Minibinder design against a Chloroflexota polyketide cyclase

The target is a polyketide cyclase from Chloroflexota, and the sequence used here may be a single domain of it.

Target sequence: MRHFKHQQTTHASKATIWDIWRDVVHWPEWDIELEQATLPGDFVLGAFGTLKAKNSPEGRFEITELTEGESFTFIVRLPLSRLEIAHYFVDSEQTIFVHDVAFRGTLGWLFGMLLGQKYATALPHAMELIQHKAERWFIKPA

The site is a largely hydrophobic helical stretch with neighbouring loops and strands. The binder is a 69-residue helical miniprotein.

Starting binder: ELSFEEAIERKFGRKFSPKQLKKLEKQALKLGKKFEKESKHLSDEETQELGDRLQMEFQRFVEEVAEEE

Predicted structure:
């Protein structure tokens, strides 16, 4: 699959989801395909970090779009293509957050077919883990 | 970083010579350009079907290249 997305509803605030998204070093807690993620500098447009997926070489990502508290996108470069993952919210009363994944470029079709189904299958569960983390993060004792 | 060679060898479970990899890369580019051109006016379902056909075409080509040694 070359392009796919998933929406997840939560009782947590947009600010809470944003705090989870920007916390790159802890991405492996909800993205079970990741062993490690790093961001040496600030979470800003143009920042570079690293991702190490299971059974894959370490890759580098770049933040290519960022609107503080609202959305961000990063890319991972692939041969003559790129993996793009956009993160944003749907305008609604309850918080709805979206991970929007695309394989772009001339070989985007190839890498989407080689890799995309695995990511598409894993995405709903990863976002459920974000939801649970966010809701436990701010759940107050009775 | 994941290279074309690594992705192909992982997918197909074997090594390829530099000459074979060059042929596979050239064919992948040809099919990628075909996909971009033909999918412009397709529905999502038709685009998926095109992708599936091109995947099968590429897999057949990999088998042909592997037989050339």
């Amino acid at each position: 699959m070359r392009h796919f997305k998933h929406q997840q509803t939560t009782h947590a605030s947009k600010a809470t989801i944003w705090d989870i998204w920007r916390d790159v070093v802890h991405w492996p807690e909800w993205d079970i395909e990741l062993e490690q993620a790093t961001l040496p500098g600030d979470f800003v447009l143009g920042a570079f970090g690293t991702l190490k997926a299971k059974n894959s070489p370490e890759g580098r990502f770049e933040i290519t779009e960022l609107t503080e508290g609202e959305s961000f996108t990063f890319i991972v470069r692939l041969p003559l293509s790129r993996l793009e993952i956009a993160h944003y919210f749907v305008d609604s009363e309850q918080t709805i957050f979206v991970h929007d994944v695309a394989f772009r470029g001339t070989l985007g079709w190839l890498f989407g077919m080689l890799l995309g189904q695995k990511y598409a299958t894993a995405l709903p569960h990863a976002m459920e883990l974000i939801q649970h983390k966010a809701e436990r993060w701010f759940i107050k004792p009775a | 970083e994941l290279s074309f060679e690594e992705a192909i060898e992982r997918k197909f479970g074997r090594k390829f010579s530099p000459k074979q990899l060059k042929k596979l890369e050239k064919q992948a580019l040809k099919l990628g350009k075909k996909f971009e051109k033909e999918s412009k006016h397709l529905s999502d379902e038709e685009t998926q079907e095109l992708g599936d056909r091109l995947q099968m075409e590429f897999q057949r080509f990999v088998e042909e290249v592997a037989e050339e040694e």

All structures and binding outcomes here are computed, and none has been measured. In the starting complex, the binder's first helix lies against target P79, L110, F111 and L114, and its R10 hydrogen bonds to target N55 and S56. Its second and third helices gather around target W109. Edits are numbered along the binder, and each design is compared with the current lead, initially the starting binder.

Introducing F35Y leaves predicted affinity about unchanged. The ring, on the second helix, stays against target W109, and as tyrosine it also touches and hydrogen bonds to target R2. Binder E36 gains a hydrogen bond to the backbone of target T106, while binder L54 loses W109. The added polar contacts bring no net gain, and F35 stays.

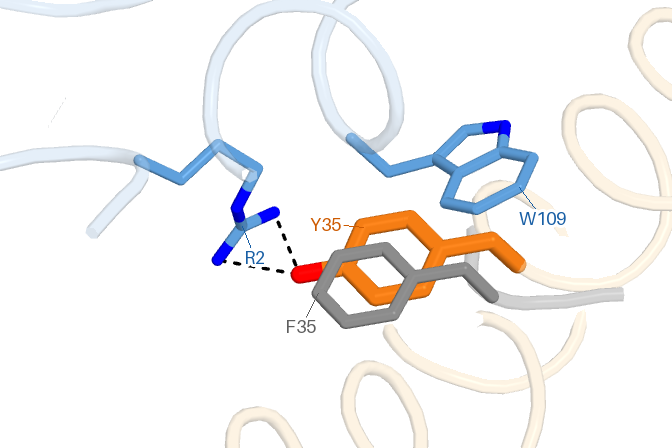
F35Y beside target R2 and W109, with the old side chain in gray, the new one in orange and target residues in blue. Dashes in these pictures mark polar contacts in a single prediction; the text goes by what most predictions agree on, which may be fewer bonds.

E1R, at the binder's N-terminus, has no expected effect on affinity. Position 1 hydrogen bonds to target E58 backbone to backbone, so the bond survives the charge reversal. The arginine also rests against target R77, and binder F4 picks up target F111, but the edit is not kept.

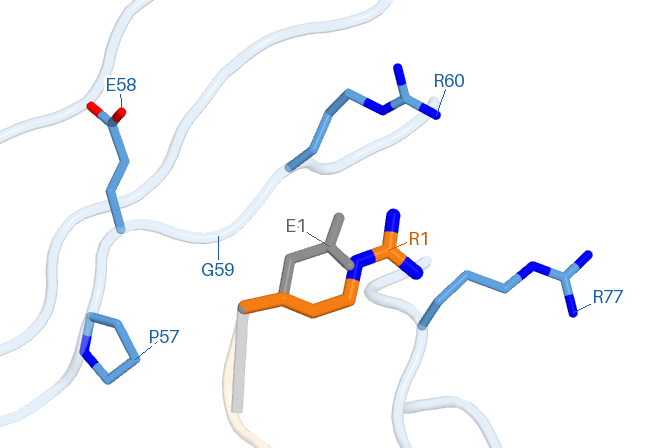
E1R with target P57, E58, G59, R60 and R77.

Modelling suggests that L31V leaves the interface about as strong as before. The shorter valine on the second helix still reaches target W109. Binder F35 and L54 lose that ring, while binder E36 gains a hydrogen bond to the target T106 backbone. The changes may offset each other, and the starting binder remains the current lead.

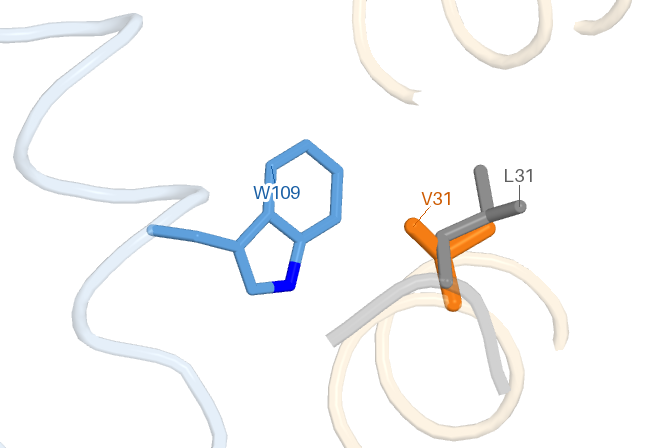
L31V beside target W109.

In this binder, Q48D boosts predicted binding. The glutamine on the third helix has no lasting contact with the target, whereas aspartate forms a salt bridge with target R2. Binder A7 also gains contact with target L114, F12 meets target M113, and Q55 hydrogen bonds to the target W109 backbone. The charge pair plausibly anchors this helix and helps the rest settle. This design becomes the current lead.

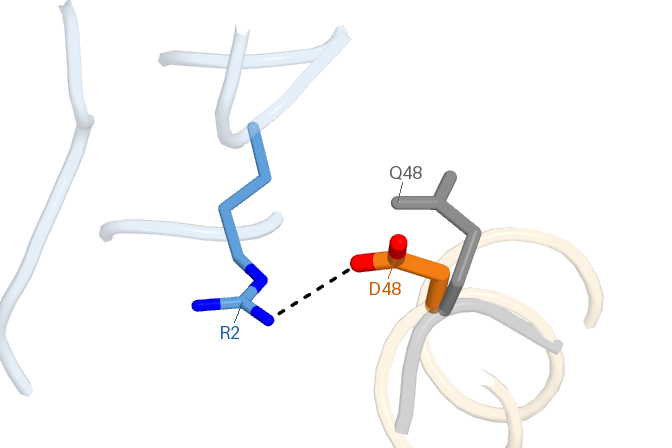
Q48D and target R2, with the old binder superimposed on the new pose.

After L29Y/E36K, the binder is expected to match the current lead in affinity. Both positions are on the second helix. L29 only grazes target L80 and L107, and the larger tyrosine sits properly against L80. Lysine gives up the hydrogen bond and close contact that E36 has with target T106. A gain at one position may mask a loss at the other, and neither edit is kept.

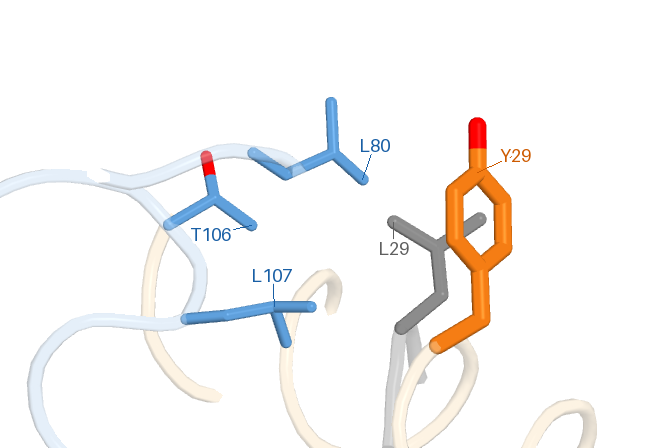
L29Y with target L80, T106 and L107.

With L29T/L54I, the binder appears in the prediction to bind about as tightly. Threonine, like leucine, only skims the target loops, and isoleucine on the third helix keeps the contact with target W109. Binder A28 gains a backbone hydrogen bond to W109, but A7 and I8 lose target L114, and K11 loses its bond to the target M113 backbone. The current lead stands.

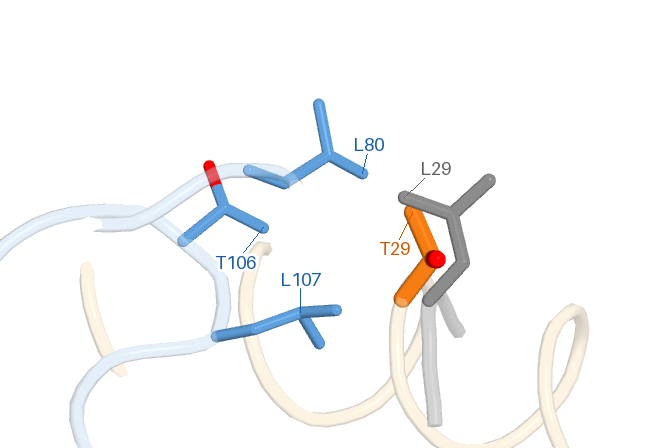
L29T with target L80, T106 and L107.

Introducing L31H/G32S decreases predicted affinity. Histidine still lies against target W109. G32, on the second helix, only brushes target T106, L107 and W109, while serine presses on T106 and hydrogen bonds to W109. Meanwhile, the bonds from binder E1 to target E58 and from binder Q55 to W109 disappear. The more polar ring at 31 or the added bulk at 32 could be responsible, and both edits are dropped.

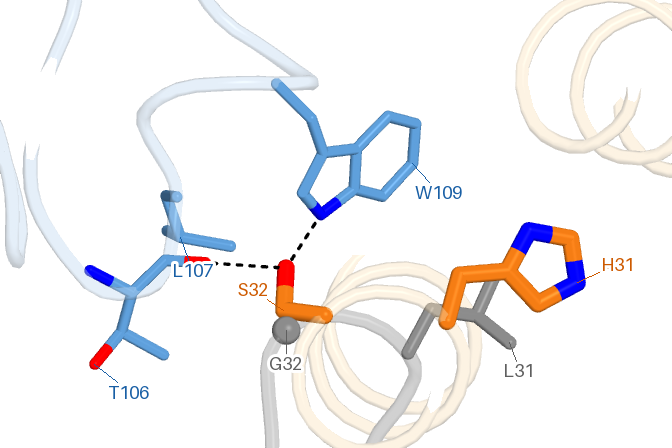
L31H/G32S with target T106, L107 and W109.

The expected effect of A7F/D48W on affinity is strongly detrimental. The complex cannot be modelled reliably, so only the old contacts are available as a guide. A7, on the first helix, fits against target F111 and L114, where phenylalanine may be too large. Tryptophan at 48 cannot form the salt bridge with target R2. Either change could account for the loss, and the pair is discarded.

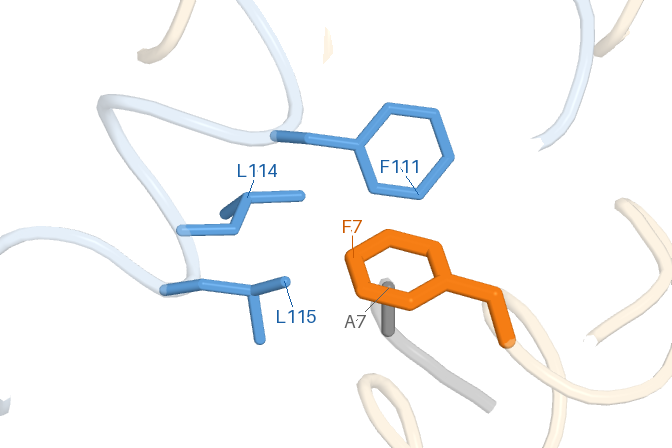
A7F with target F111, L114 and L115.

The model indicates that E1M leaves the strength of the interface intact. Methionine retains the backbone bond to target E58 and lies along target R77, L78 and P79. Acidic, basic and hydrophobic side chains all fare alike here, suggesting that the backbone matters most at this terminus. E1 is retained.

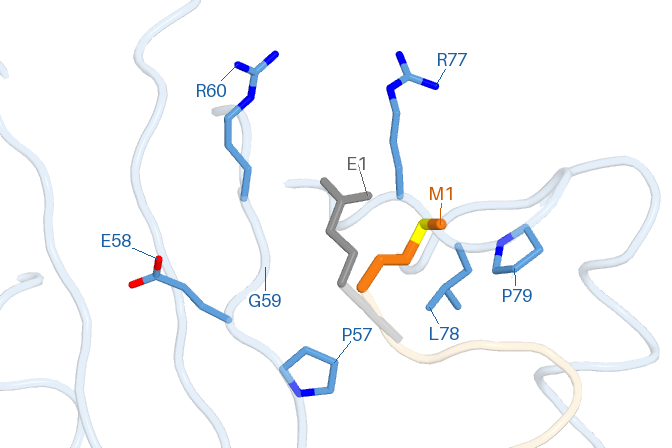
E1M with target residues P57 to R60 and R77 to P79.

L2V/K11M sharply reduces predicted binding. No dependable pose emerges. In the current lead, L2 in the N-terminal loop reaches target L115, and K11 on the first helix lies against target L114 and hydrogen bonds to the M113 backbone. Valine has less reach and methionine lacks the amino group, but this design cannot show which change matters. Neither is carried forward.

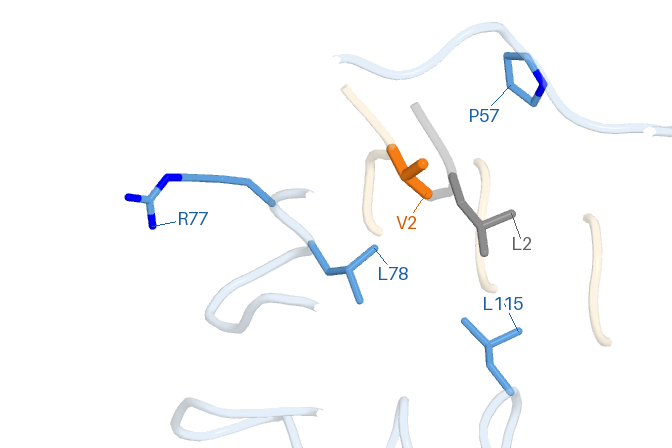
L2V with target P57, R77, L78 and L115.

After S3D, the binder shows a predicted loss in affinity. Serine and aspartate alike make only glancing contact with target P79. The differences lie elsewhere: binder A7 leaves target L114, K11 loses its bond to target M113, and D48 loses its salt bridge to target R2. A charge just before the first helix may shift how the binder sits, though the local contacts do not explain it. S3 stays.

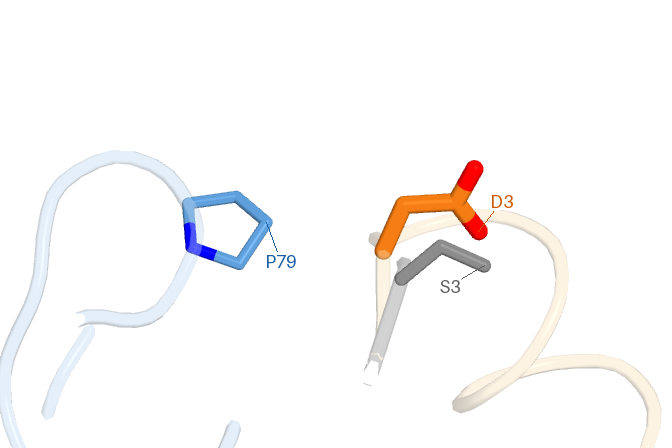
S3D beside target P79.

With E6D, the modelled binder appears to hold the target just as tightly. This first-helix position is at the fringe of the site, where either acid scarcely reaches target P57. Binder L2 gains target L78, while K11 loses its hydrogen bond to target M113 and F12 its contact with that residue. The current lead is unchanged.

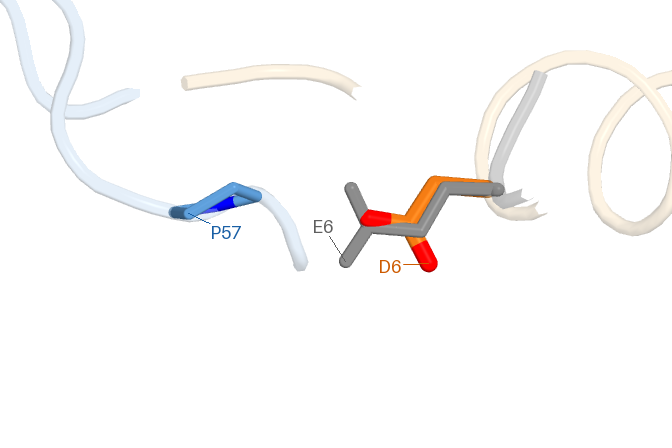
E6D beside target P57.

Introducing G32Y greatly decreases predicted affinity. The variant has no trustworthy placement on the target. Glycine lets the second helix pass close to target T106, L107 and W109, and a tyrosine ring probably cannot fit in that space. Because this edit stands alone, the loss can be assigned to position 32. The glycine is retained.

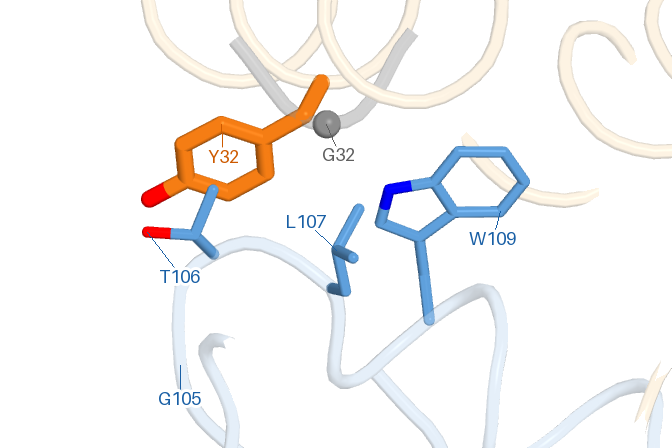
G32Y with target G105, T106, L107 and W109.

For D48H, the expected effect on affinity is detrimental. Histidine loses the salt bridge to target R2 and finds no stable partner in its place. Binder A7 also comes away from target L114, and K11 and F12 lose their contacts with target M113. This largely undoes what Q48D brought, supporting the inference that negative charge is what helps here. D48 stays.

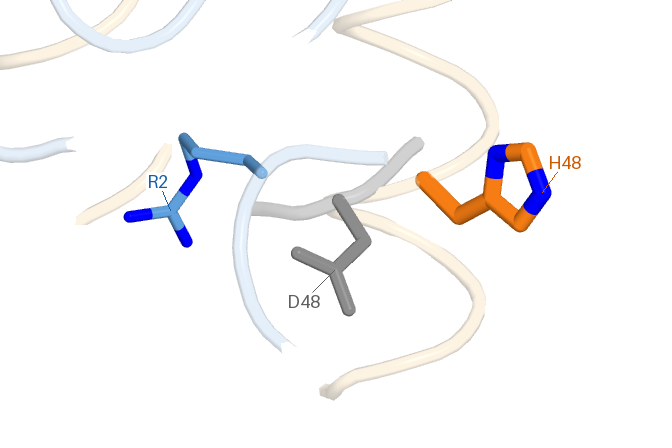
D48H beside target R2.

According to the model, A7I/L54F weakens the interface. Each larger residue keeps its partners: target F111 and L114 for position 7, and target W109 for position 54. However, binder L2 moves from target L115 to P57, and K11 and F12 lose contacts with target M113. Extra bulk at either position may push neighbouring residues out of place. The pair is not kept.

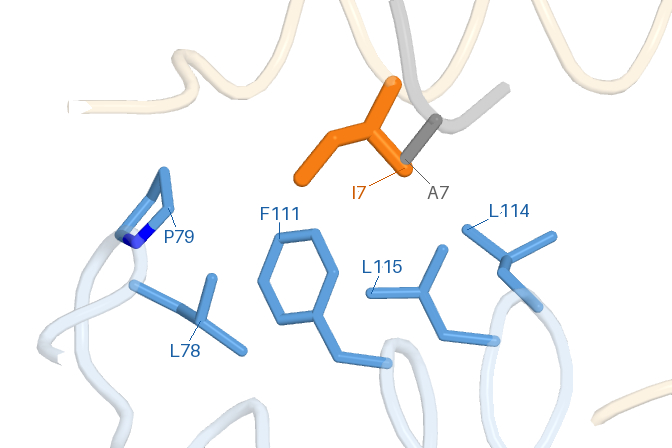
A7I with target L78, P79, F111, L114 and L115.

In this binder, E36D gives a large boost to predicted binding. Aspartate touches and hydrogen bonds to target T106 just as glutamate does, so the contacts do not explain the gain. A shorter side chain may hold the same bond with less loss of flexibility. That would fit the earlier design in which lysine gave up the glutamate's bond without an evident penalty. This becomes the current lead, carrying Q48D/E36D.

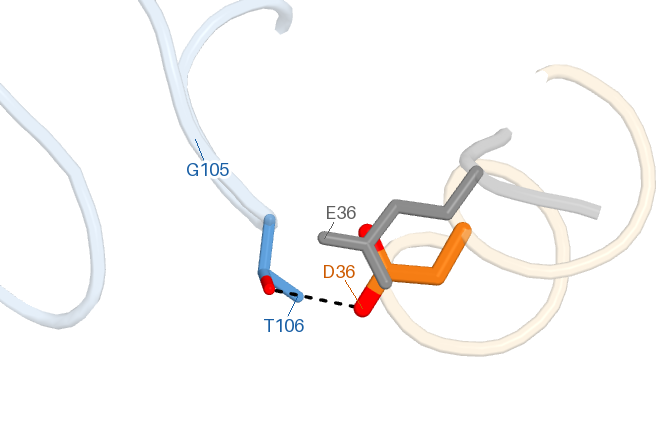
E36D with target G105 and T106.

After K11F/Q55A, the binder shows a predicted gain in affinity. Phenylalanine trades the lysine's hydrogen bond for hydrophobic contact with target M113, while keeping L114. Alanine on the third helix gives up the glutamine's bond and contact with target W109 but still touches M113. Binder F35 gains target R2, while A7 loses L114 and F12 loses M113. Nonpolar surfaces may suit the methionine better, although neither edit can be credited alone. Both join the current lead.

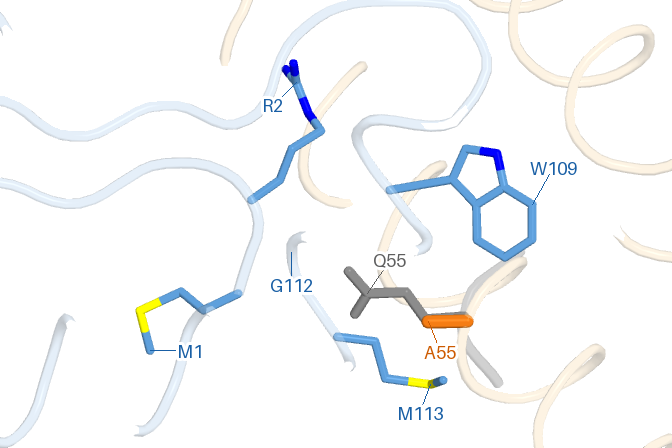
Q55A with target M1, R2, W109, G112 and M113.

With G32L, the binder is predicted to bind far less tightly. No reliable complex is obtained. Leucine would bring a branched side chain into the space by target T106, L107 and W109 that glycine leaves open. As with tyrosine, crowding is the likely cause, even though leucine suits the hydrophobic surroundings chemically. The edit is dropped.

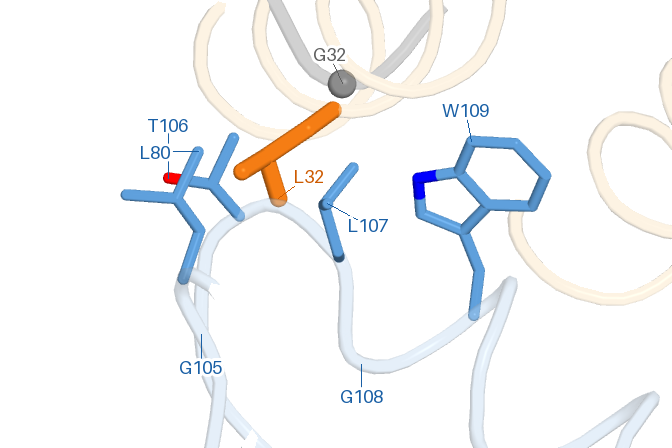
G32L, superimposed on the earlier design's pose, with target L80 and G105 to W109.

The best design overall carries K11F/E36D/Q48D/Q55A. Its predicted binding is far better than that of the starting binder, and its interface is modelled with confidence.

Final binder: ELSFEEAIERFFGRKFSPKQLKKLEKQALKLGKKFDKESKHLSDEETDELGDRLAMEFQRFVEEVAEEE

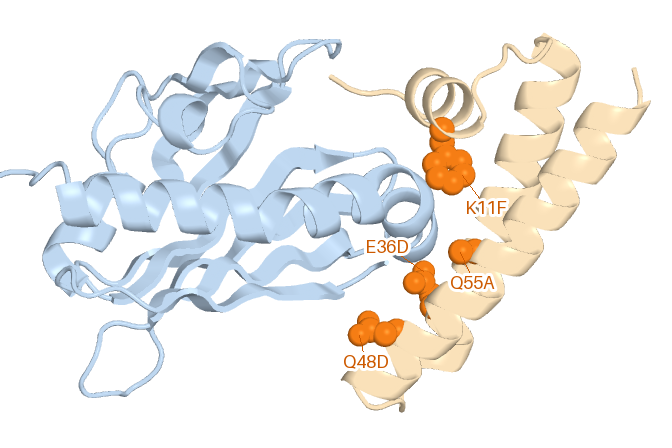
The final complex, with the target in pale blue, the binder in pale orange and the side chains that differ from the start as orange spheres.

The predictions favor a binder that covers the target's helical stretch with nonpolar side chains. Binder L31, F35, L54 and F58 surround target W109, while L2, F4, A7 and I8 meet target L115, L110, F111 and L114, respectively. Around target M113, they favor an aromatic residue at binder position 11 together with a small one at 55, tested only as a pair.

At the edges, they favor short acidic side chains: D36 hydrogen bonding to target T106, and D48 paired with target R2. The final design also retains the hydrogen bonds from binder R10 to target N55 and S56, and the backbone bond from position 1 to target E58. Binder positions 1, 6 and 29 tolerate the substitutions tried, as does tyrosine at 35, without a predicted gain.

Above all, the predictions favor keeping glycine at binder position 32 and avoiding bulk there. They also argue against losing the acid at 48 or adding one at 3. Larger residues at 7 and the L2V/K11M combination warrant caution, although that evidence comes only from paired edits.